Scientist: The binder covers a patch of the target where strands lie beside helices, mixing aromatic and aliphatic side chains with a few acidic ones. The target is a bacterial HPr-rel-A system PqqD family protein: MNDLLKTEITLTESGFLFDHTTGLTYSLNPTGRFIFRQLQDGKDAAGILKEIVDEFLVDEDTARKDLDDYFRQLKEMGLIDK

The starting binder is a nanobody: QVQLVESGGGLVQAGGSLRLSCTASGRTSIFGAYAWFRQAPGKEREFLATVNWNTGSTYYMDSVKGRFTISRDKGKNTVYLQMDSLKPEDTAVYYCTAETRGKYGITYWGQGTQVTVSS

In silico complex, binder last:
Amino acid sequence: MNDLLKTEITLTESGFLFDHTTGLTYSLNPTGRFIFRQLQDGKDAAGILKEIVDEFLVDEDTARKDLDDYFRQLKEMGLIDK
Amino acid sequence: QVQLVESGGGLVQAGGSLRLSCTASGRTSIFGAYAWFRQAPGKEREFLATVNWNTGSTYYMDSVKGRFTISRDKGKNTVYLQMDSLKPEDTAVYYCTAETRGKYGITYWGQGTQVTVSS
Repeated sequence: MNDLLKTEITLTESGFLFDHTTGLTYSLNPTGRFIFRQLQDGKDAAGILKEIVDEFLVDEDTARKDLDDYFRQLKEMGLIDK
Repeated sequence: QVQLVESGGGLVQAGGSLRLSCTASGRTSIFGAYAWFRQAPGKEREFLATVNWNTGSTYYMDSVKGRFTISRDKGKNTVYLQMDSLKPEDTAVYYCTAETRGKYGITYWGQGTQVTVSS
């Protein structure tokens, strides 16, 4: 699962995300940063979902929909291959 | 791939005006809002103004309200920042940004354009 991420990407503590391959710069909000770091740590979607529910006290169905939307966005950015 | 290209920066005298443009290309349908930020030397990036892409609704920080106007042209995928009554403290690199829709919205950043206001 962590193999889905490009190896040429840097996320700073302030939430800036640099794609060294394309030279494009992005920023992530605090919740987006939390999720992205879980991806960098190698967690799969189920593990990330659990962390979201625990961290943000949100119901599982809402968290799942939000996470699916986030993965779709990462795909559109070219940061994952799906 | 998305690109944001700013233009219109330069040197201007205090009291003058400048119009910045930001043209988005690529998969731009993912964006729900555009904004302008600036960063003066030695300072943090500062949010200035935003426009909702679909509704055209705007919001401004007090520091620029009444002097700066954000607008968009959906047909050209372009956002503008009209800057009037410029002051030396407006000297900064100005960044166009585009934010995707959703709870975990991701902000794309342009490379920035320099605005220098001389007294």

Colleague: Its residues are numbered sequentially, without an antibody scheme. All structures and binding outcomes here come from prediction, and none from an assay.

Scientist: What happens in the binder's CDR3 with arginine in place of Lys103, phenylalanine in place of Tyr104, arginine in place of Gly105 and glutamine in place of Ile106?

Colleague: Computed binding goes down sharply. Originally, Lys103 forms a salt bridge with target Asp66, Tyr104 lies against the helices, and Ile106 nestles among target Tyr26, Leu28, Tyr70, Leu74 and Met77. The variant has no reliable placement. Polar glutamine may suit that oily pocket poorly, but no mutation is isolated.

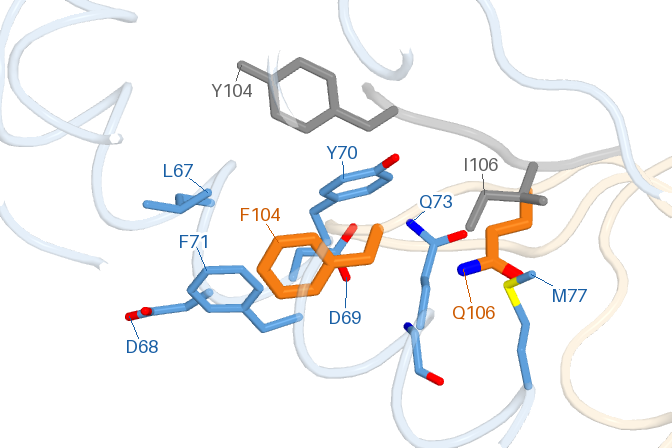
Phenylalanine in place of Tyr104 and glutamine in place of Ile106, overlaid on the earlier pose near target Tyr70 and Leu74, with old side chains gray, new ones orange and target residues blue. Each close-up shows one of several predicted models, with close polar atoms joined by dashes; the description keeps to bonds found in a majority of the models.

Scientist: And asparagine in place of Thr107, also in CDR3?

Colleague: That is predicted to be harmful. Thr107 makes a backbone-to-backbone hydrogen bond with Ser27 on a target strand. Asparagine could make it too, so the contacts don't explain why the pose becomes uncertain.

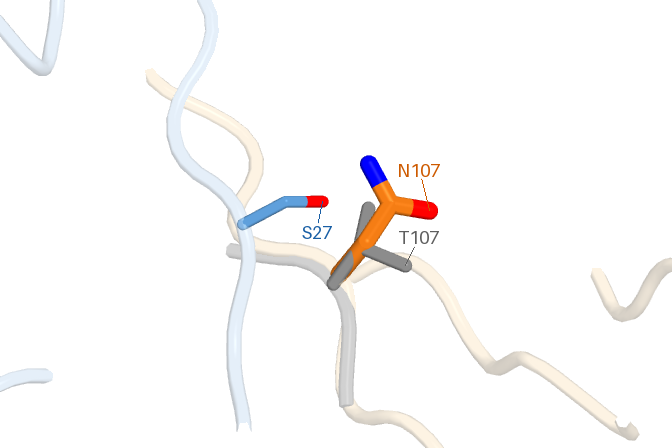
Asparagine in place of Thr107, beside target Ser27.

Scientist: What about leucine in place of CDR3's Thr100?

Colleague: Computed binding goes down. Thr100 hydrogen-bonds to target Gln73, and the variant cannot be placed with confidence. Leucine has no hydroxyl, which may be the cost.

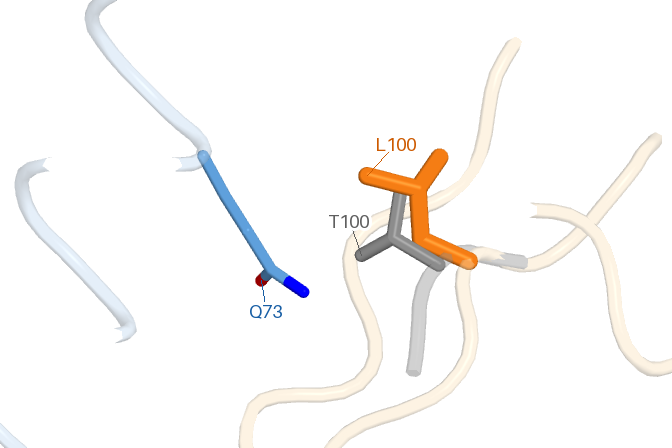
Leucine in place of Thr100, beside target Gln73.

Scientist: Tyrosine in place of Thr107?

Colleague: It is predicted to be harmful. No dependable pose shows whether the backbone bond to target Ser27 survives. The ring may fit this strand edge poorly.

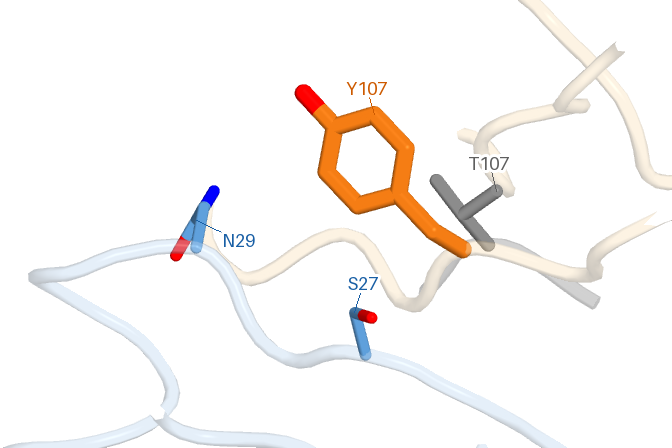
Tyrosine in place of Thr107, near target Ser27 and Asn29.

Scientist: How does leucine in place of Arg101 in CDR3 fare?

Colleague: It is predicted to be harmless, with no gain either. Arginine's backbone bonds to target Gln73, while leucine only grazes Asp69 and Gln73. Binder Gln1 also leaves target Thr22 and Leu24. These contacts seem dispensable, and the starting binder remains the working design.

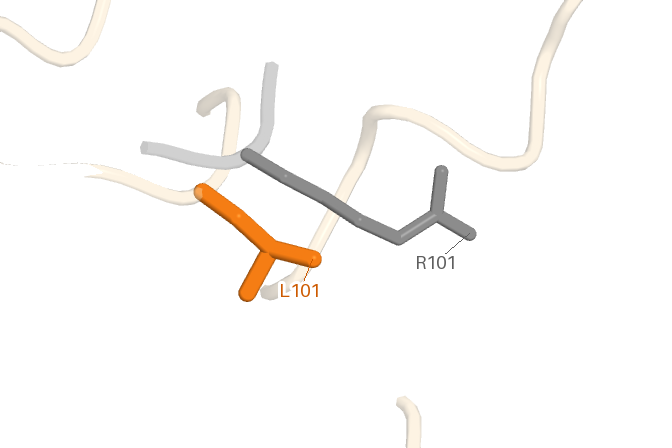
Leucine in place of Arg101, with no target residue close enough to draw.

Scientist: Suppose we combine threonine in place of CDR1's Ile30, lysine in place of Arg101, lysine in place of Tyr104 and valine in place of Tyr108 in CDR3?

Colleague: Computed binding goes down, and the pose is unresolved. Ile30 only brushes target Glu76, but Tyr104 rests on the helices and Tyr108 on target Tyr26 and Met77. A charge at 104 might disturb that packing, though any of the mutations could contribute.

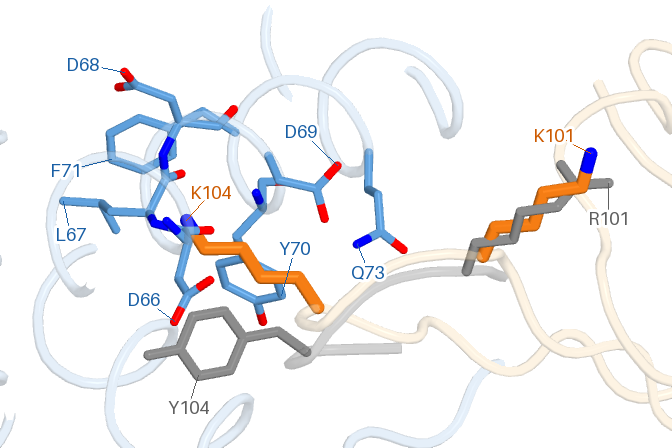
Lysines in place of Tyr104 and Arg101, overlaid on the earlier pose near target Asp66, Tyr70 and Gln73.

Scientist: And just leucine in place of Tyr104?

Colleague: The prediction is that it is harmful. Tyrosine fits against target Thr31, Gly32, Ile35, Asp66 and Tyr70, whereas leucine yields no trustworthy pose. Being hydrophobic is apparently not enough here.

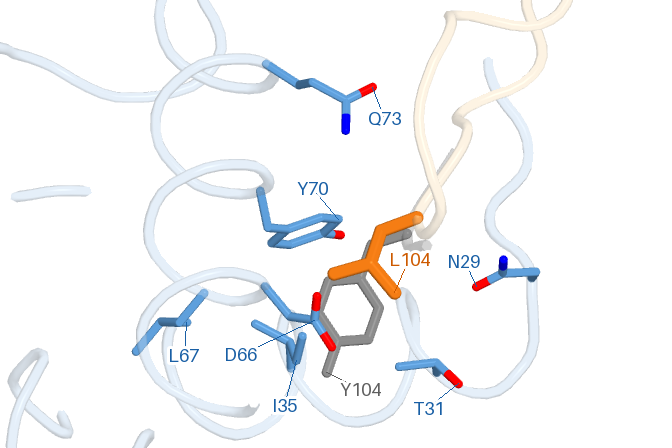
Leucine in place of Tyr104, near target Thr31, Ile35 and Tyr70.

Scientist: What does serine in place of Thr107 do?

Colleague: Computed binding holds about steady. Serine keeps the backbone bond to target Ser27, though binder Gln1 loses touch with target Thr22 and Leu24. Threonine's methyl group seems unnecessary, and the working design stays as it is.

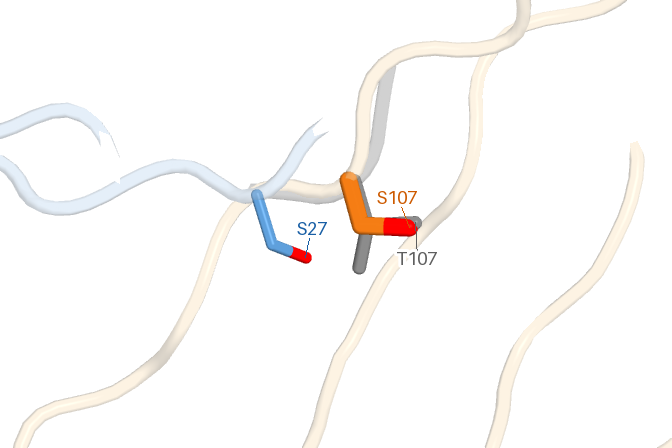
Serine in place of Thr107, beside target Ser27.

Scientist: Take asparagine in place of Lys103, histidine in place of Tyr104, leucine in place of Ile106 and leucine in place of Thr107.

Colleague: Together they are predicted to be very harmful, and no clear pose emerges. They remove the charge that pairs with target Asp66 and reshape both the helix-facing and pocket-filling side chains, so the blame cannot be divided.

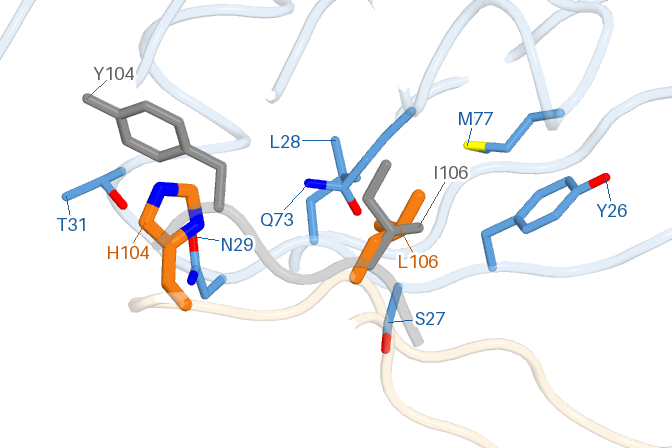
Histidine in place of Tyr104 and leucine in place of Ile106, overlaid on the earlier pose near target Tyr26, Leu28 and Thr31.

Scientist: What about proline in place of Tyr104?

Colleague: Computed binding goes up, and this becomes the working design. Proline keeps tyrosine's packing on target Thr31, Gly32, Ile35 and Tyr70, gives up Asp66, and adds a backbone hydrogen bond to Gln73. The binder loses backbone bonds from Arg101 to target Gln73 and from Lys103 to target Asn29, plus Gln1's contact with target Thr22. Proline's rigid ring may hold the loop in a shape that suits the helices.

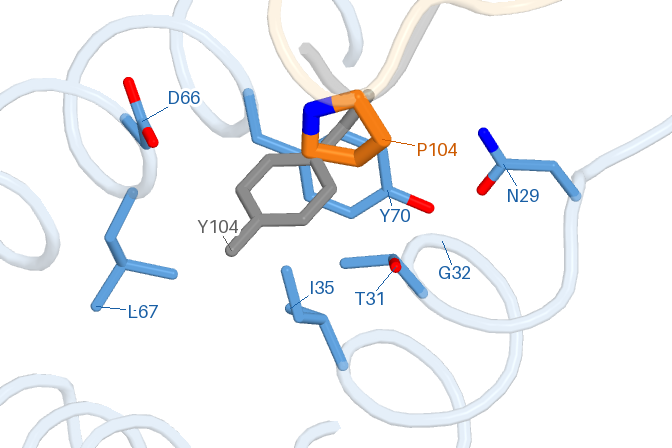
Proline in place of Tyr104, near target Thr31, Gly32, Ile35 and Tyr70.

Scientist: On that design, alanine in place of Ile106?

Colleague: Computed binding goes down steeply, with no convincing pose. Isoleucine now reaches target Tyr26, Leu28, Tyr70, Gln73 and Met77. A lone methyl probably leaves this largely hydrophobic pocket unfilled.

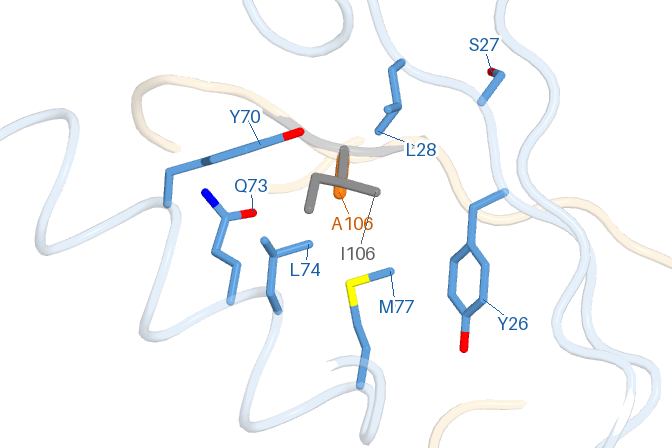
Alanine in place of Ile106, overlaid on the earlier pose among target Tyr26, Leu28, Tyr70 and Met77.

Scientist: How does asparagine in place of Thr107 do alongside the proline?

Colleague: Here it is predicted to be strongly harmful. Threonine still pairs with the backbone of target Ser27, while the variant's placement is doubtful. The contacts again offer no explanation.

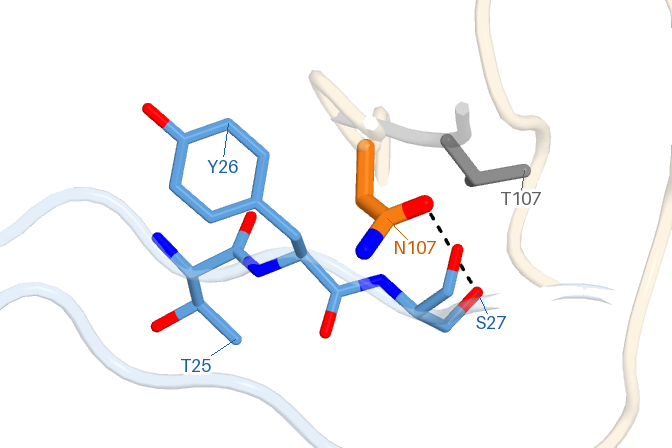
Asparagine in place of Thr107, near target Thr25, Tyr26 and Ser27.

Scientist: And glutamate in place of Thr107?

Colleague: Computed binding goes far down. With the pose uncertain, the bond to target Ser27 cannot be followed. A negative charge may be unwelcome against that uncharged strand.

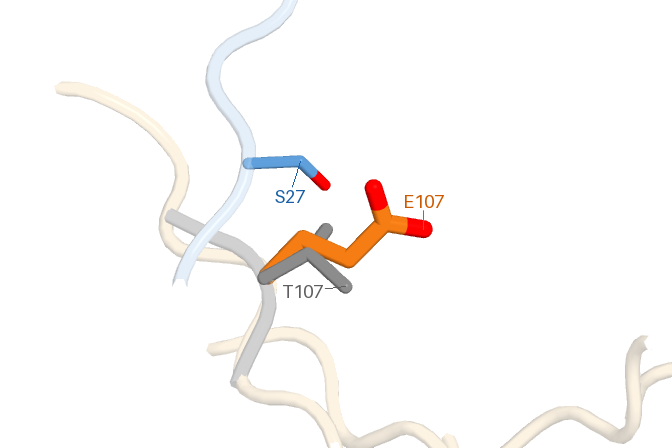
Glutamate in place of Thr107, overlaid on the earlier pose beside target Ser27.

Scientist: Consider serine in place of CDR2's Asn52, tyrosine in place of Pro104, alanine in place of Gly105 and serine in place of Thr107.

Colleague: The set is predicted to be harmful. Position 52 has no lasting target contact either way. Tyrosine keeps proline's contacts and regains target Asp66, alanine skims target Ser27, Leu28 and Asn29, and Ser107 keeps the strand bond. Binder Lys103 and Ile106 even recover target Asn29 and Leu74, respectively. Contacts therefore don't explain the drop, although losing proline's rigidity might.

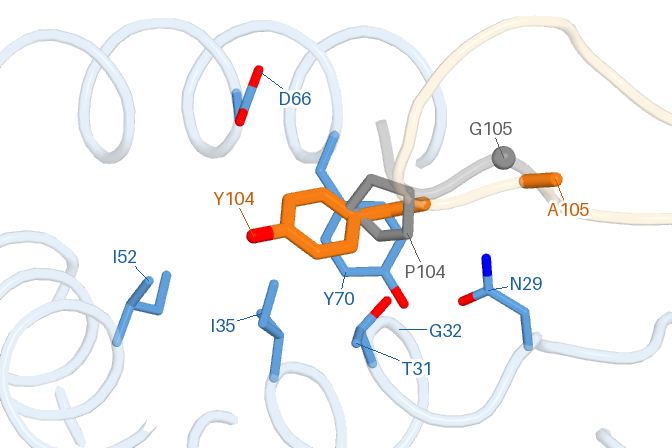
Tyrosine in place of Pro104 and alanine in place of Gly105, near target Asn29, Thr31, Asp66 and Tyr70.

Scientist: What if serines go in place of Thr100, Lys103 and Thr107, with phenylalanine in place of Tyr108?

Colleague: Computed binding goes down a long way, and the pose is unclear. In the working design, Thr100 bonds to target Gln73, Lys103 only lightly meets the helix there, and Tyr108 leans on target Tyr26 and Met77. Serine at 107 was tolerated alone before the proline, but no culprit can be singled out.

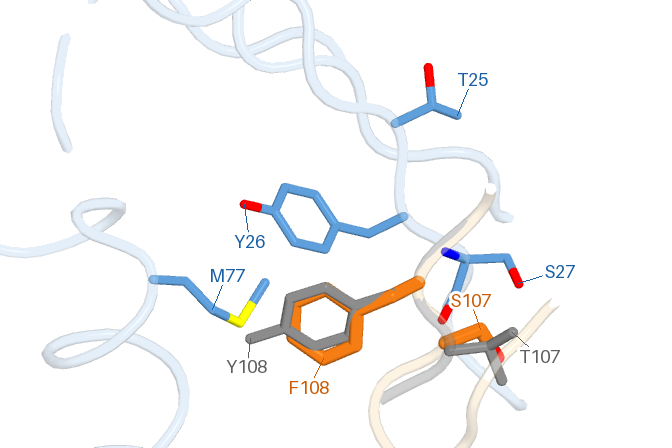
Phenylalanine in place of Tyr108 and serine in place of Thr107, overlaid on the earlier pose near target Tyr26, Ser27 and Met77.

Scientist: Aspartate in place of Gly105?

Colleague: That is predicted to be severely harmful. Glycine just brushes target Asn29 and Gln73, and aspartate gives no credible pose. Its size or charge may not fit between Pro104 and Ile106, which both press against the target.

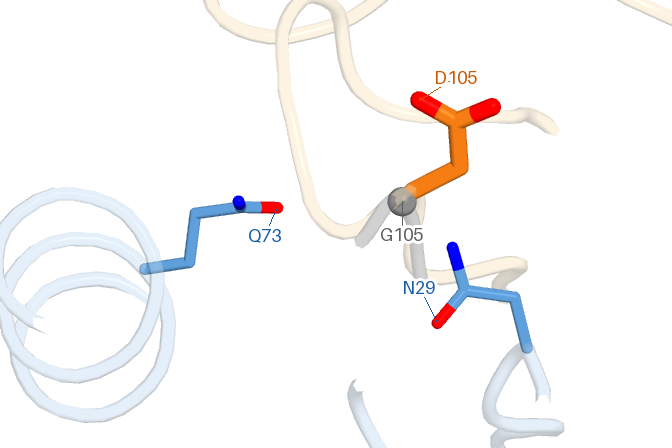
Aspartate in place of Gly105, near target Asn29 and Gln73.

Scientist: What about isoleucine in place of Tyr108?

Colleague: It is predicted to be helpful and is carried forward. Isoleucine keeps target Tyr26 and trades Met77 for Leu24, while binder Ile106 shifts from target Met77 to Leu74. A compact, branched side chain may sit better on this hydrophobic strand surface.

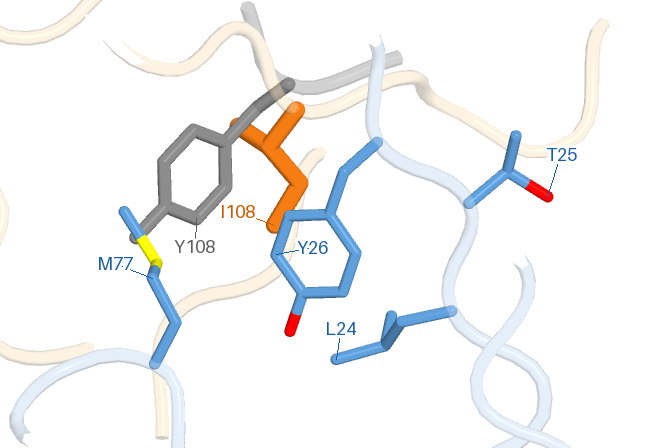
Isoleucine in place of Tyr108, near target Leu24, Tyr26 and Met77.

Scientist: And leucine in place of Phe31 and lysine in place of Ala33 in CDR1, with alanine in place of Gly105 and asparagine in place of Thr107?

Colleague: Computed binding goes up, so all four are kept. Leu31 gives up phenylalanine's contact with target Met77, which binder Ile108 now reaches. Position 33 has no stable target contact before or after. Ala105 grazes target Asn29 as well as Gln73, and Asn107 both bonds to and packs against target Ser27. Binder Gln3 gains target Leu24, and Lys103 gains a backbone bond to target Asp69. Asparagine alone was predicted to be harmful twice, so its effect seems to depend on its surroundings, and no single mutation earns the credit.

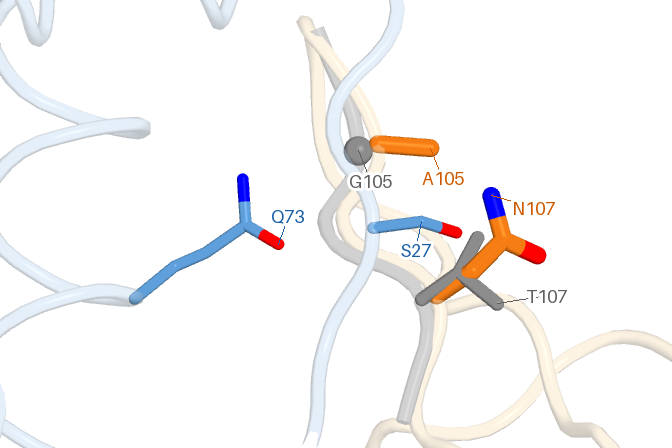
Asparagine in place of Thr107 and alanine in place of Gly105, near target Ser27 and Gln73.

Scientist: Which design is best overall?

Colleague: That one, with a confidently modelled interface and computed binding far above the start. Its sequence is: QVQLVESGGGLVQAGGSLRLSCTASGRTSILGKYAWFRQAPGKEREFLATVNWNTGSTYYMDSVKGRFTISRDKGKNTVYLQMDSLKPEDTAVYYCTAETRGKPAINIWGQGTQVTVSS

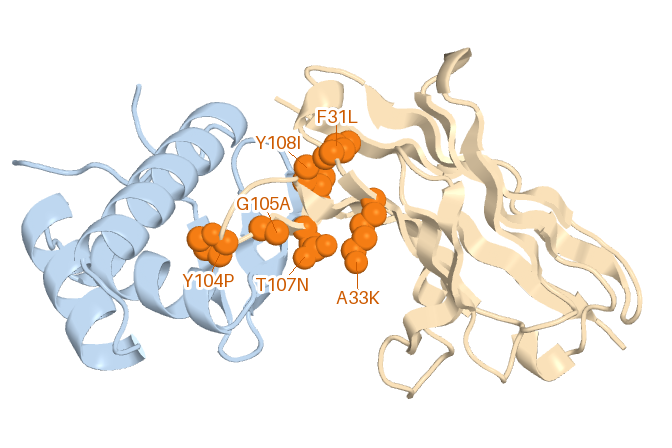
The whole final complex, with the target pale blue, the binder pale orange and side chains that differ from the start as orange spheres.

Scientist: So what does this target want from a binder?

Colleague: The predictions favor an interface carried mainly by CDR3. They favor proline at binder position 104 against the helices, isoleucine at 106 in the hydrophobic pocket, isoleucine at 108 over target Tyr26, and threonine at 100 bonding to target Gln73. Position 107 pairs with the strand through its backbone and accepts threonine or serine, with asparagine favored only in the final combination.

Binder Trp109 extends that strand pairing, Arg45 rests on target Phe16, and Arg27 forms a salt bridge with target Glu76, though none of the three is varied. The predictions argue for keeping 105 small and uncharged, and for avoiding alanine at 106, leucine at 100 or 104, and tyrosine or glutamate at 107.